Client: The target is the bacterial HigA family addiction module antidote protein: MPTKSLDVAGQAQGPAEPIHPGEHLTEILQELGITQYRLAKTIGVPAIRIHEIVHGRRSITADSALRIGKALGMTPDFWLNLQRMYDLDVARTKTDTSTIEPLVEVSL

The starting binder is: MLSEEEKKIARVLKMAKYLYIIDLYFAKGWISKEEAKELKSLVRQYAKSPENEEALEKAIKKLEEVKERN

Consultant: Every structure here, and every verdict on whether binding rises, falls or holds, is computed rather than measured.

Client: Binder Tyr20 rests against target Asn81, Leu82 and Met85, and binder Arg44 forms a salt bridge with target Glu27. Is Y20R+R44A predicted to bind better than the start, worse, or the same?

Consultant: Worse. The mutant has no reliable pose. Losing either the aromatic packing or the charge pair could be responsible.

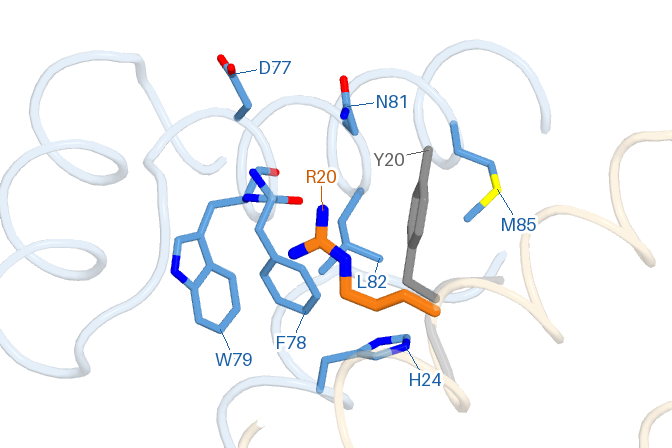
Y20R overlaid on the earlier pose, with the old side chain gray, the new one orange, and target residues including Asn81, Leu82 and Met85 blue. In every panel, a dashed line is a polar contact in that particular model; the text follows the consensus of the predictions, so the two can differ.

Client: Binder Phe26 touches target Gln13, while binder Ala27 grazes target Met85. Does F26Y+A27F strengthen or weaken the modelled complex?

Consultant: It strengthens it, making this mutant the incumbent. Tyr26 meets target Ile19, and Phe27 lies against target Met85, Leu88 and Asp89. The added ring plausibly covers surface that alanine cannot reach, though the swaps share the credit.

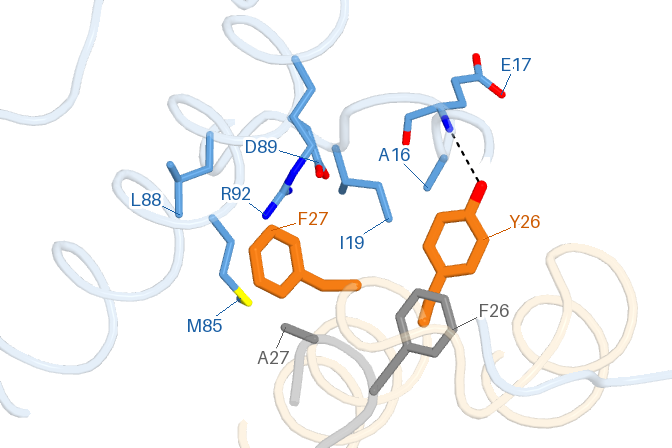
F26Y+A27F with target Ile19, Met85, Leu88 and Asp89.

Client: Binder Lys8 pairs with target Glu31, and binder Ala16 nestles against target Ile28 and Phe78. Is K8R+A16F bad news for predicted binding?

Consultant: Yes, very bad news, and no dependable pose emerges. Since arginine keeps the charge, I suspect crowding by phenylalanine.

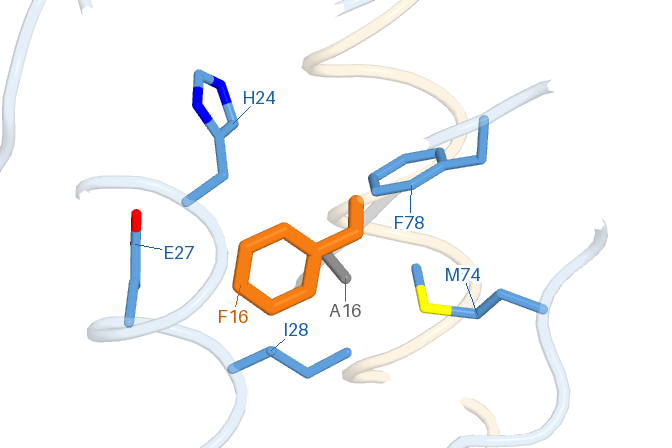
A16F with target Ile28, Met74 and Phe78.

Client: Binder Val12 contacts target Ile28, Glu31 and Leu32, and binder Tyr20 contacts target Phe78, Asn81, Leu82 and Met85. Is V12I+Y20G expected to make the binder stickier?

Consultant: No, likely far less sticky. The pose is uncertain, but glycine removes a broadly packed ring and may also loosen the binder's first helix.

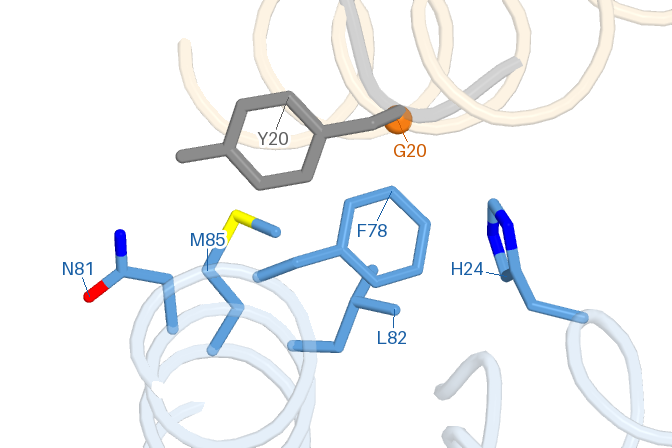
Y20G overlaid on the earlier pose, with target Phe78, Asn81, Leu82 and Met85.

Client: In the binder's second helix, Ala36 has no lasting target contact, and Arg44 pairs with target Glu27. How does predicted affinity change with A36V+R44H?

Consultant: It rises, and both swaps carry forward. Val36 only brushes target Ile19, while His44 lies against target Glu27 and Glu31, hydrogen bonding to the latter. Binder Lys40 now forms a salt bridge with Glu27, so this acidic patch may be better served.

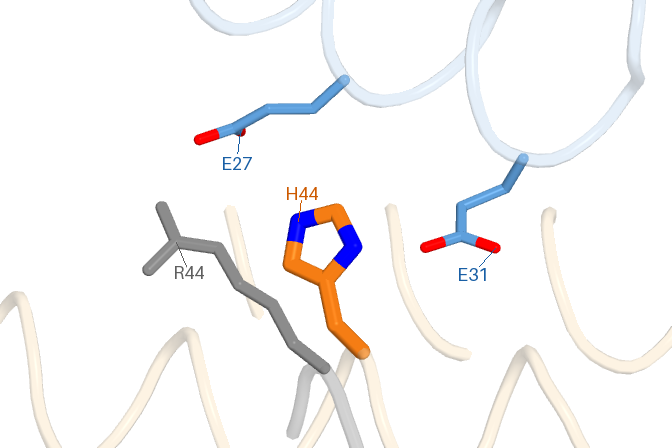
R44H with target Glu27 and Glu31.

Client: Binder Val12 sits against target Glu31 and Leu32, and binder Phe27 against target Met85, Leu88 and Asp89. Rate V12Y+F27H as positive, negative or null for predicted affinity.

Consultant: Negative, most likely. Tyr12 reaches target Ile28, Leu32 and Met74 and hydrogen bonds to the Leu72 backbone. His27 hydrogen bonds to target Asp89 but leaves Leu88, and binder Lys48 loses its salt bridge to target Glu31. The new bonds apparently cannot repay those losses.

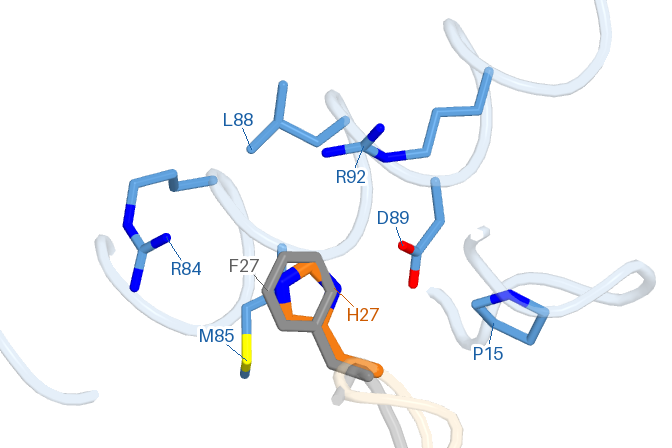
F27H with target Met85, Leu88 and Asp89.

Client: F27M+K48T replaces that same binder ring and the lysine paired with target Glu31. Is predicted binding better than the incumbent's, worse, or the same?

Consultant: Far worse, with no trustworthy pose. Flexible methionine may cover the patch poorly, and threonine cannot form a salt bridge.

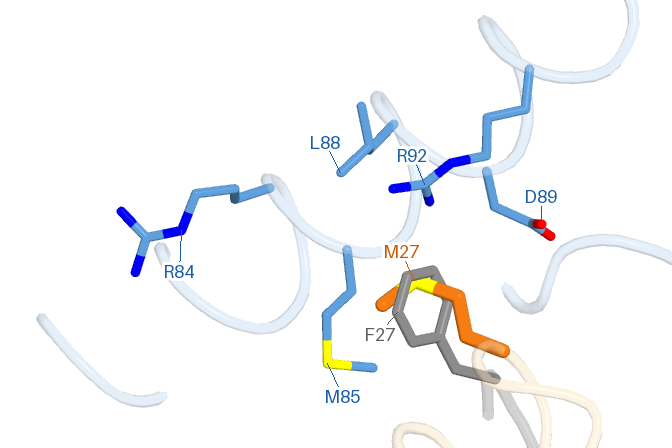
F27M with target Met85, Leu88 and Asp89.

Client: Binder Lys33 and Lys48 form salt bridges with target Glu17 and Glu31, respectively. Does K33H+K48Y strengthen or weaken the modelled complex?

Consultant: It weakens it greatly and leaves the pose unresolved. Removing positive charges opposite glutamates is the likely cost.

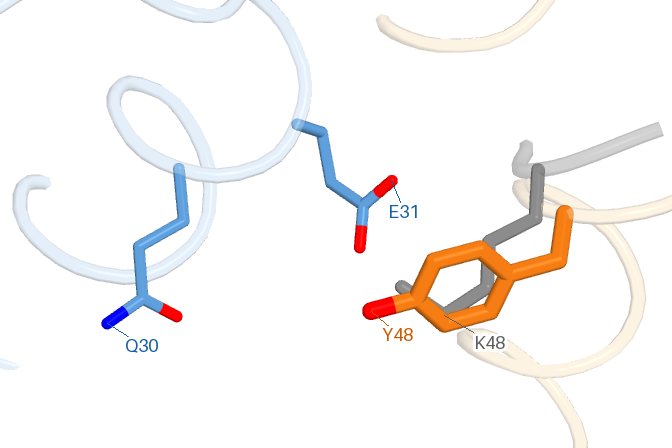
K48Y with target Gln30 and Glu31.

Client: Binder Ile9 skims target Leu32, and binder Lys40 pairs with target Glu27. Is I9R+K40E bad news for predicted binding?

Consultant: No, neither good nor bad, so the incumbent stays. Arg9 still skims Leu32, Glu40 puts a like charge beside Glu27, and binder His44 loses hold of target Glu31. The contacts don't explain why this is tolerated.

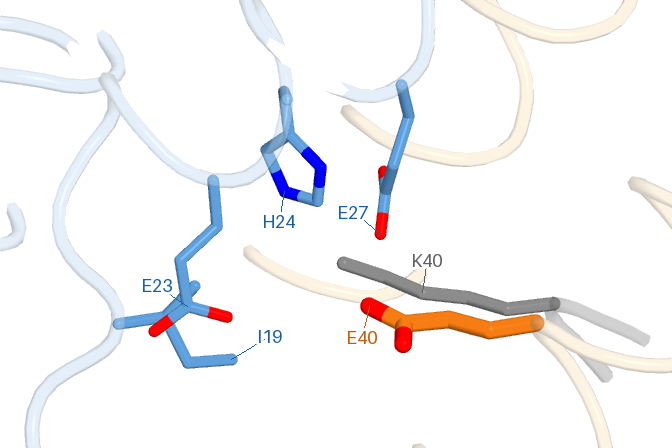
K40E with target Glu23 and Glu27.

Client: Binder Tyr26 lies on target Glu17 and Ile19, hydrogen bonding to the Glu17 backbone, while binder Ile9 just reaches target Leu32. Is I9Y+Y26A expected to make the binder stickier?

Consultant: No, likely much less sticky. Tyr9 meets target Leu32 and Leu72, bonding to the latter's backbone, but Ala26 makes no lasting contact, and binder Lys33 and Lys40 lose their salt bridges. Tyr26 may anchor this end of the interface.

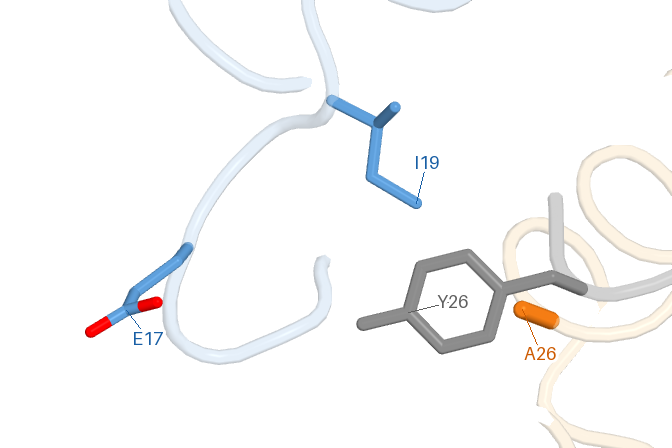
Y26A with target Glu17 and Ile19.

Client: Binder Leu13 grazes target Leu72, Gly73 and Met74, and binder Ala16 touches target Ile28. Describe the change in predicted affinity from L13F+A16I.

Consultant: It falls. Phe13 remains peripheral, and Ile16 contacts target Ile28, Met74 and Phe78, while binder Ala47 leaves target Glu31. Bulk at position 16 may prop the helices away, which would also fit the phenylalanine mutant.

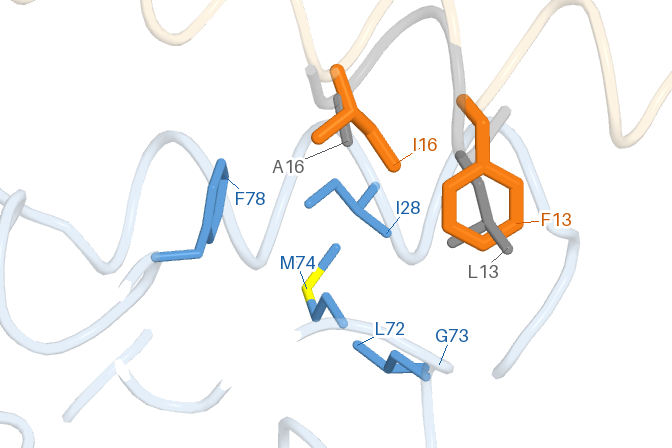
L13F+A16I with target Ile28, Leu72, Met74 and Phe78.

Client: Y26T alone replaces the binder tyrosine lying on target Glu17 and Ile19. Is it positive, negative or null for predicted affinity?

Consultant: Strongly negative, most likely. Thr26 keeps Ile19 but loses both the packing and the backbone hydrogen bond at Glu17. Its hydroxyl presumably sits on too short a side chain.

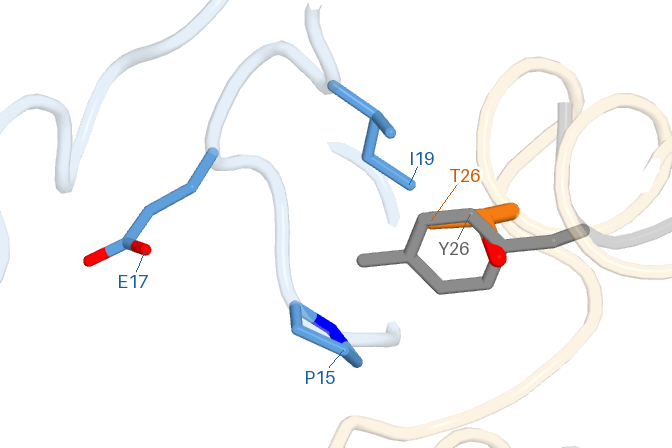
Y26T with target Pro15, Glu17 and Ile19.

Client: Binder Lys8 now only brushes target Glu31, while binder Tyr26 holds target Glu17 and Ile19. Is K8E+Y26H predicted to bind better than the incumbent, worse, or the same?

Consultant: Far worse, without a credible pose. Histidine may lack tyrosine's reach, and Glu8 may repel target Glu31, but the effects can't be separated.

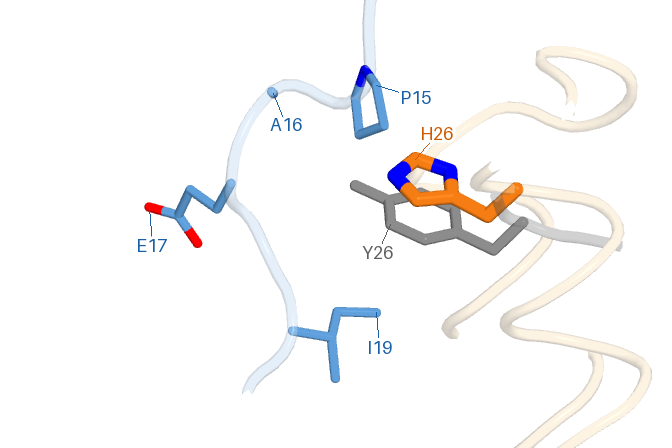
Y26H with target Pro15, Glu17 and Ile19.

Client: Binder His44 spans target Glu27 and Glu31, hydrogen bonding to Glu31. Does H44Y strengthen or weaken the modelled complex?

Consultant: It weakens it. Tyr44 touches only Glu27, which loses its packing with binder Leu19 and its salt bridge with binder Lys40. The larger ring seems to fit poorly between the glutamates.

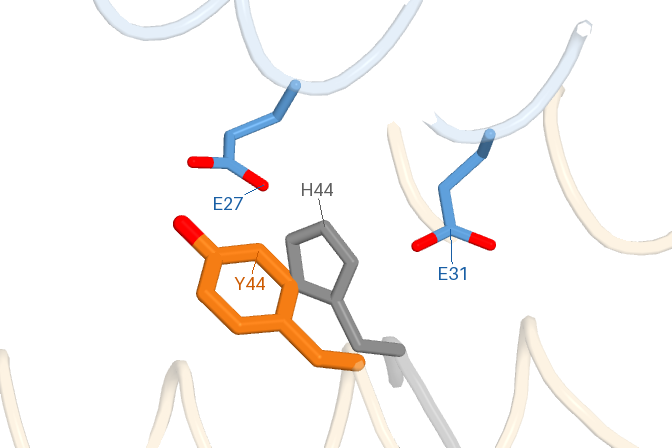
H44Y with target Glu27 and Glu31.

Client: Binder Val12 meets target Glu31 and Leu32, and binder Phe27 covers target Met85, Leu88 and Asp89. Is V12I+F27A expected to make the binder stickier?

Consultant: No, likely far less sticky. Ile12 keeps valine's partners, whereas Ala27 scarcely reaches target Pro15 and Asp89. That suggests the missing ring is the main cost, though it isn't isolated.

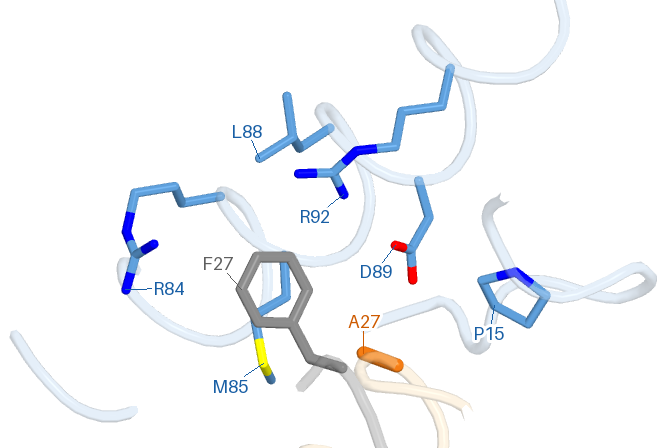
F27A with target Pro15, Met85, Leu88 and Asp89.

Client: Binder Asp23, in the first helix, touches target Ile19 and hydrogen bonds to target His24. What happens to predicted affinity with D23T?

Consultant: It rises sharply, and this mutant becomes the incumbent. Thr23 keeps those interactions and adds packing against target His24 and Leu82, while binder His44 gains a hydrogen bond to target Glu27. Threonine probably suits this partly greasy site by offering a hydroxyl and a methyl without burying a charge.

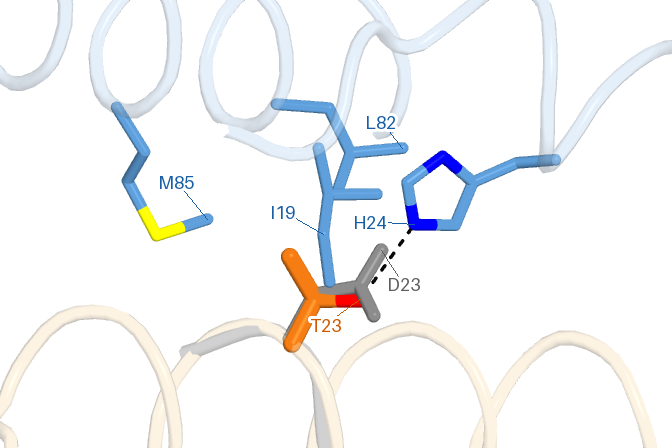
D23T with target Ile19, His24 and Leu82.

Client: Binder Tyr26 now contacts target Thr3, Pro15 and Ile19 and bonds to the Glu17 backbone. Binder His44 bonds to target Glu27 and Glu31. Rate Y26F+H44E as positive, negative or null for predicted affinity.

Consultant: Negative, most likely. Phe26 rests on target Ala16 and Ile19 but has no hydroxyl for the backbone bond, and Glu44 brings negative charge beside target Glu27. Either could hurt.

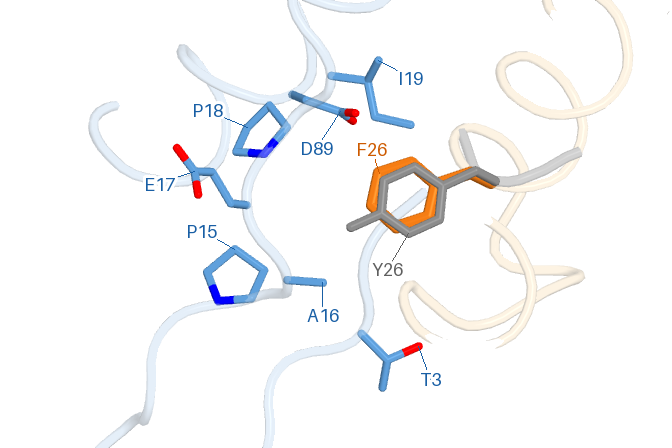
Y26F with target Thr3, Pro15, Ala16, Glu17 and Ile19.

Client: Binder Pro50 sits in a loop without lasting target contact. Is P50S predicted to bind better than the incumbent, worse, or the same?

Consultant: About the same, so it isn't kept. Ser50 also stays clear of the target, which probably explains why.

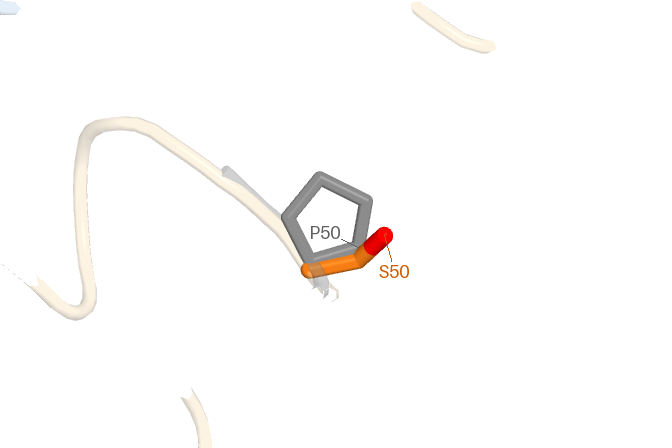
P50S, with no target residue near enough to draw.

Client: Which design ranks best overall?

Consultant: The one carrying D23T+F26Y+A27F+A36V+R44H, predicted to bind far better than the start, with a confidently modelled interface: MLSEEEKKIARVLKMAKYLYIITLYYFKGWISKEEVKELKSLVHQYAKSPENEEALEKAIKKLEEVKERN

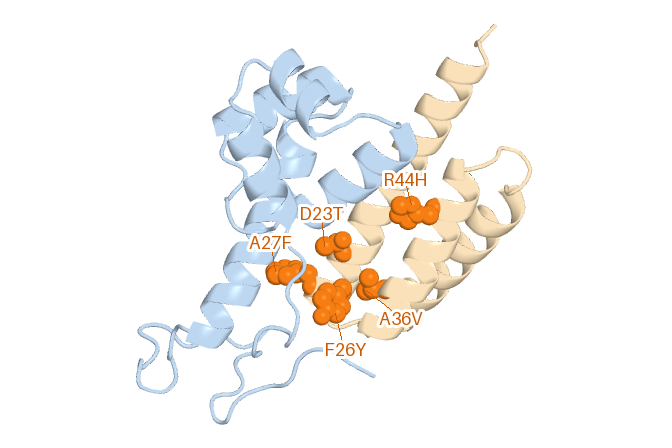
The whole final complex, with the target pale blue, the binder pale orange, and side chains that differ from the start as orange spheres.

Client: What does this target want from a binder?

Consultant: On the binder's first helix, the predictions favor Tyr20 against target Phe78, Asn81, Leu82 and Met85, and Phe27 over target Met85, Leu88 and Asp89. They favor neutral Thr23 beside target His24, and Tyr26, whose ring covers target Ile19 while its hydroxyl can reach the Glu17 backbone. Compact Val12 and Ala16 appear to suit the surface around target Ile28 and Leu32.

On the second helix, they favor His44 between target Glu27 and Glu31, with binder Lys33 and Lys48 facing target Glu17 and Glu31. Binder positions 9, 40 and 50 look more forgiving.

They disfavor bulk at binder position 16, replacing the rings at 20, 26 or 27, aspartate at 23, tyrosine or glutamate at 44, and losing the charge at 48. The preferences at 23, 26 and 44 have support from single swaps, while the rest are inferred from paired ones.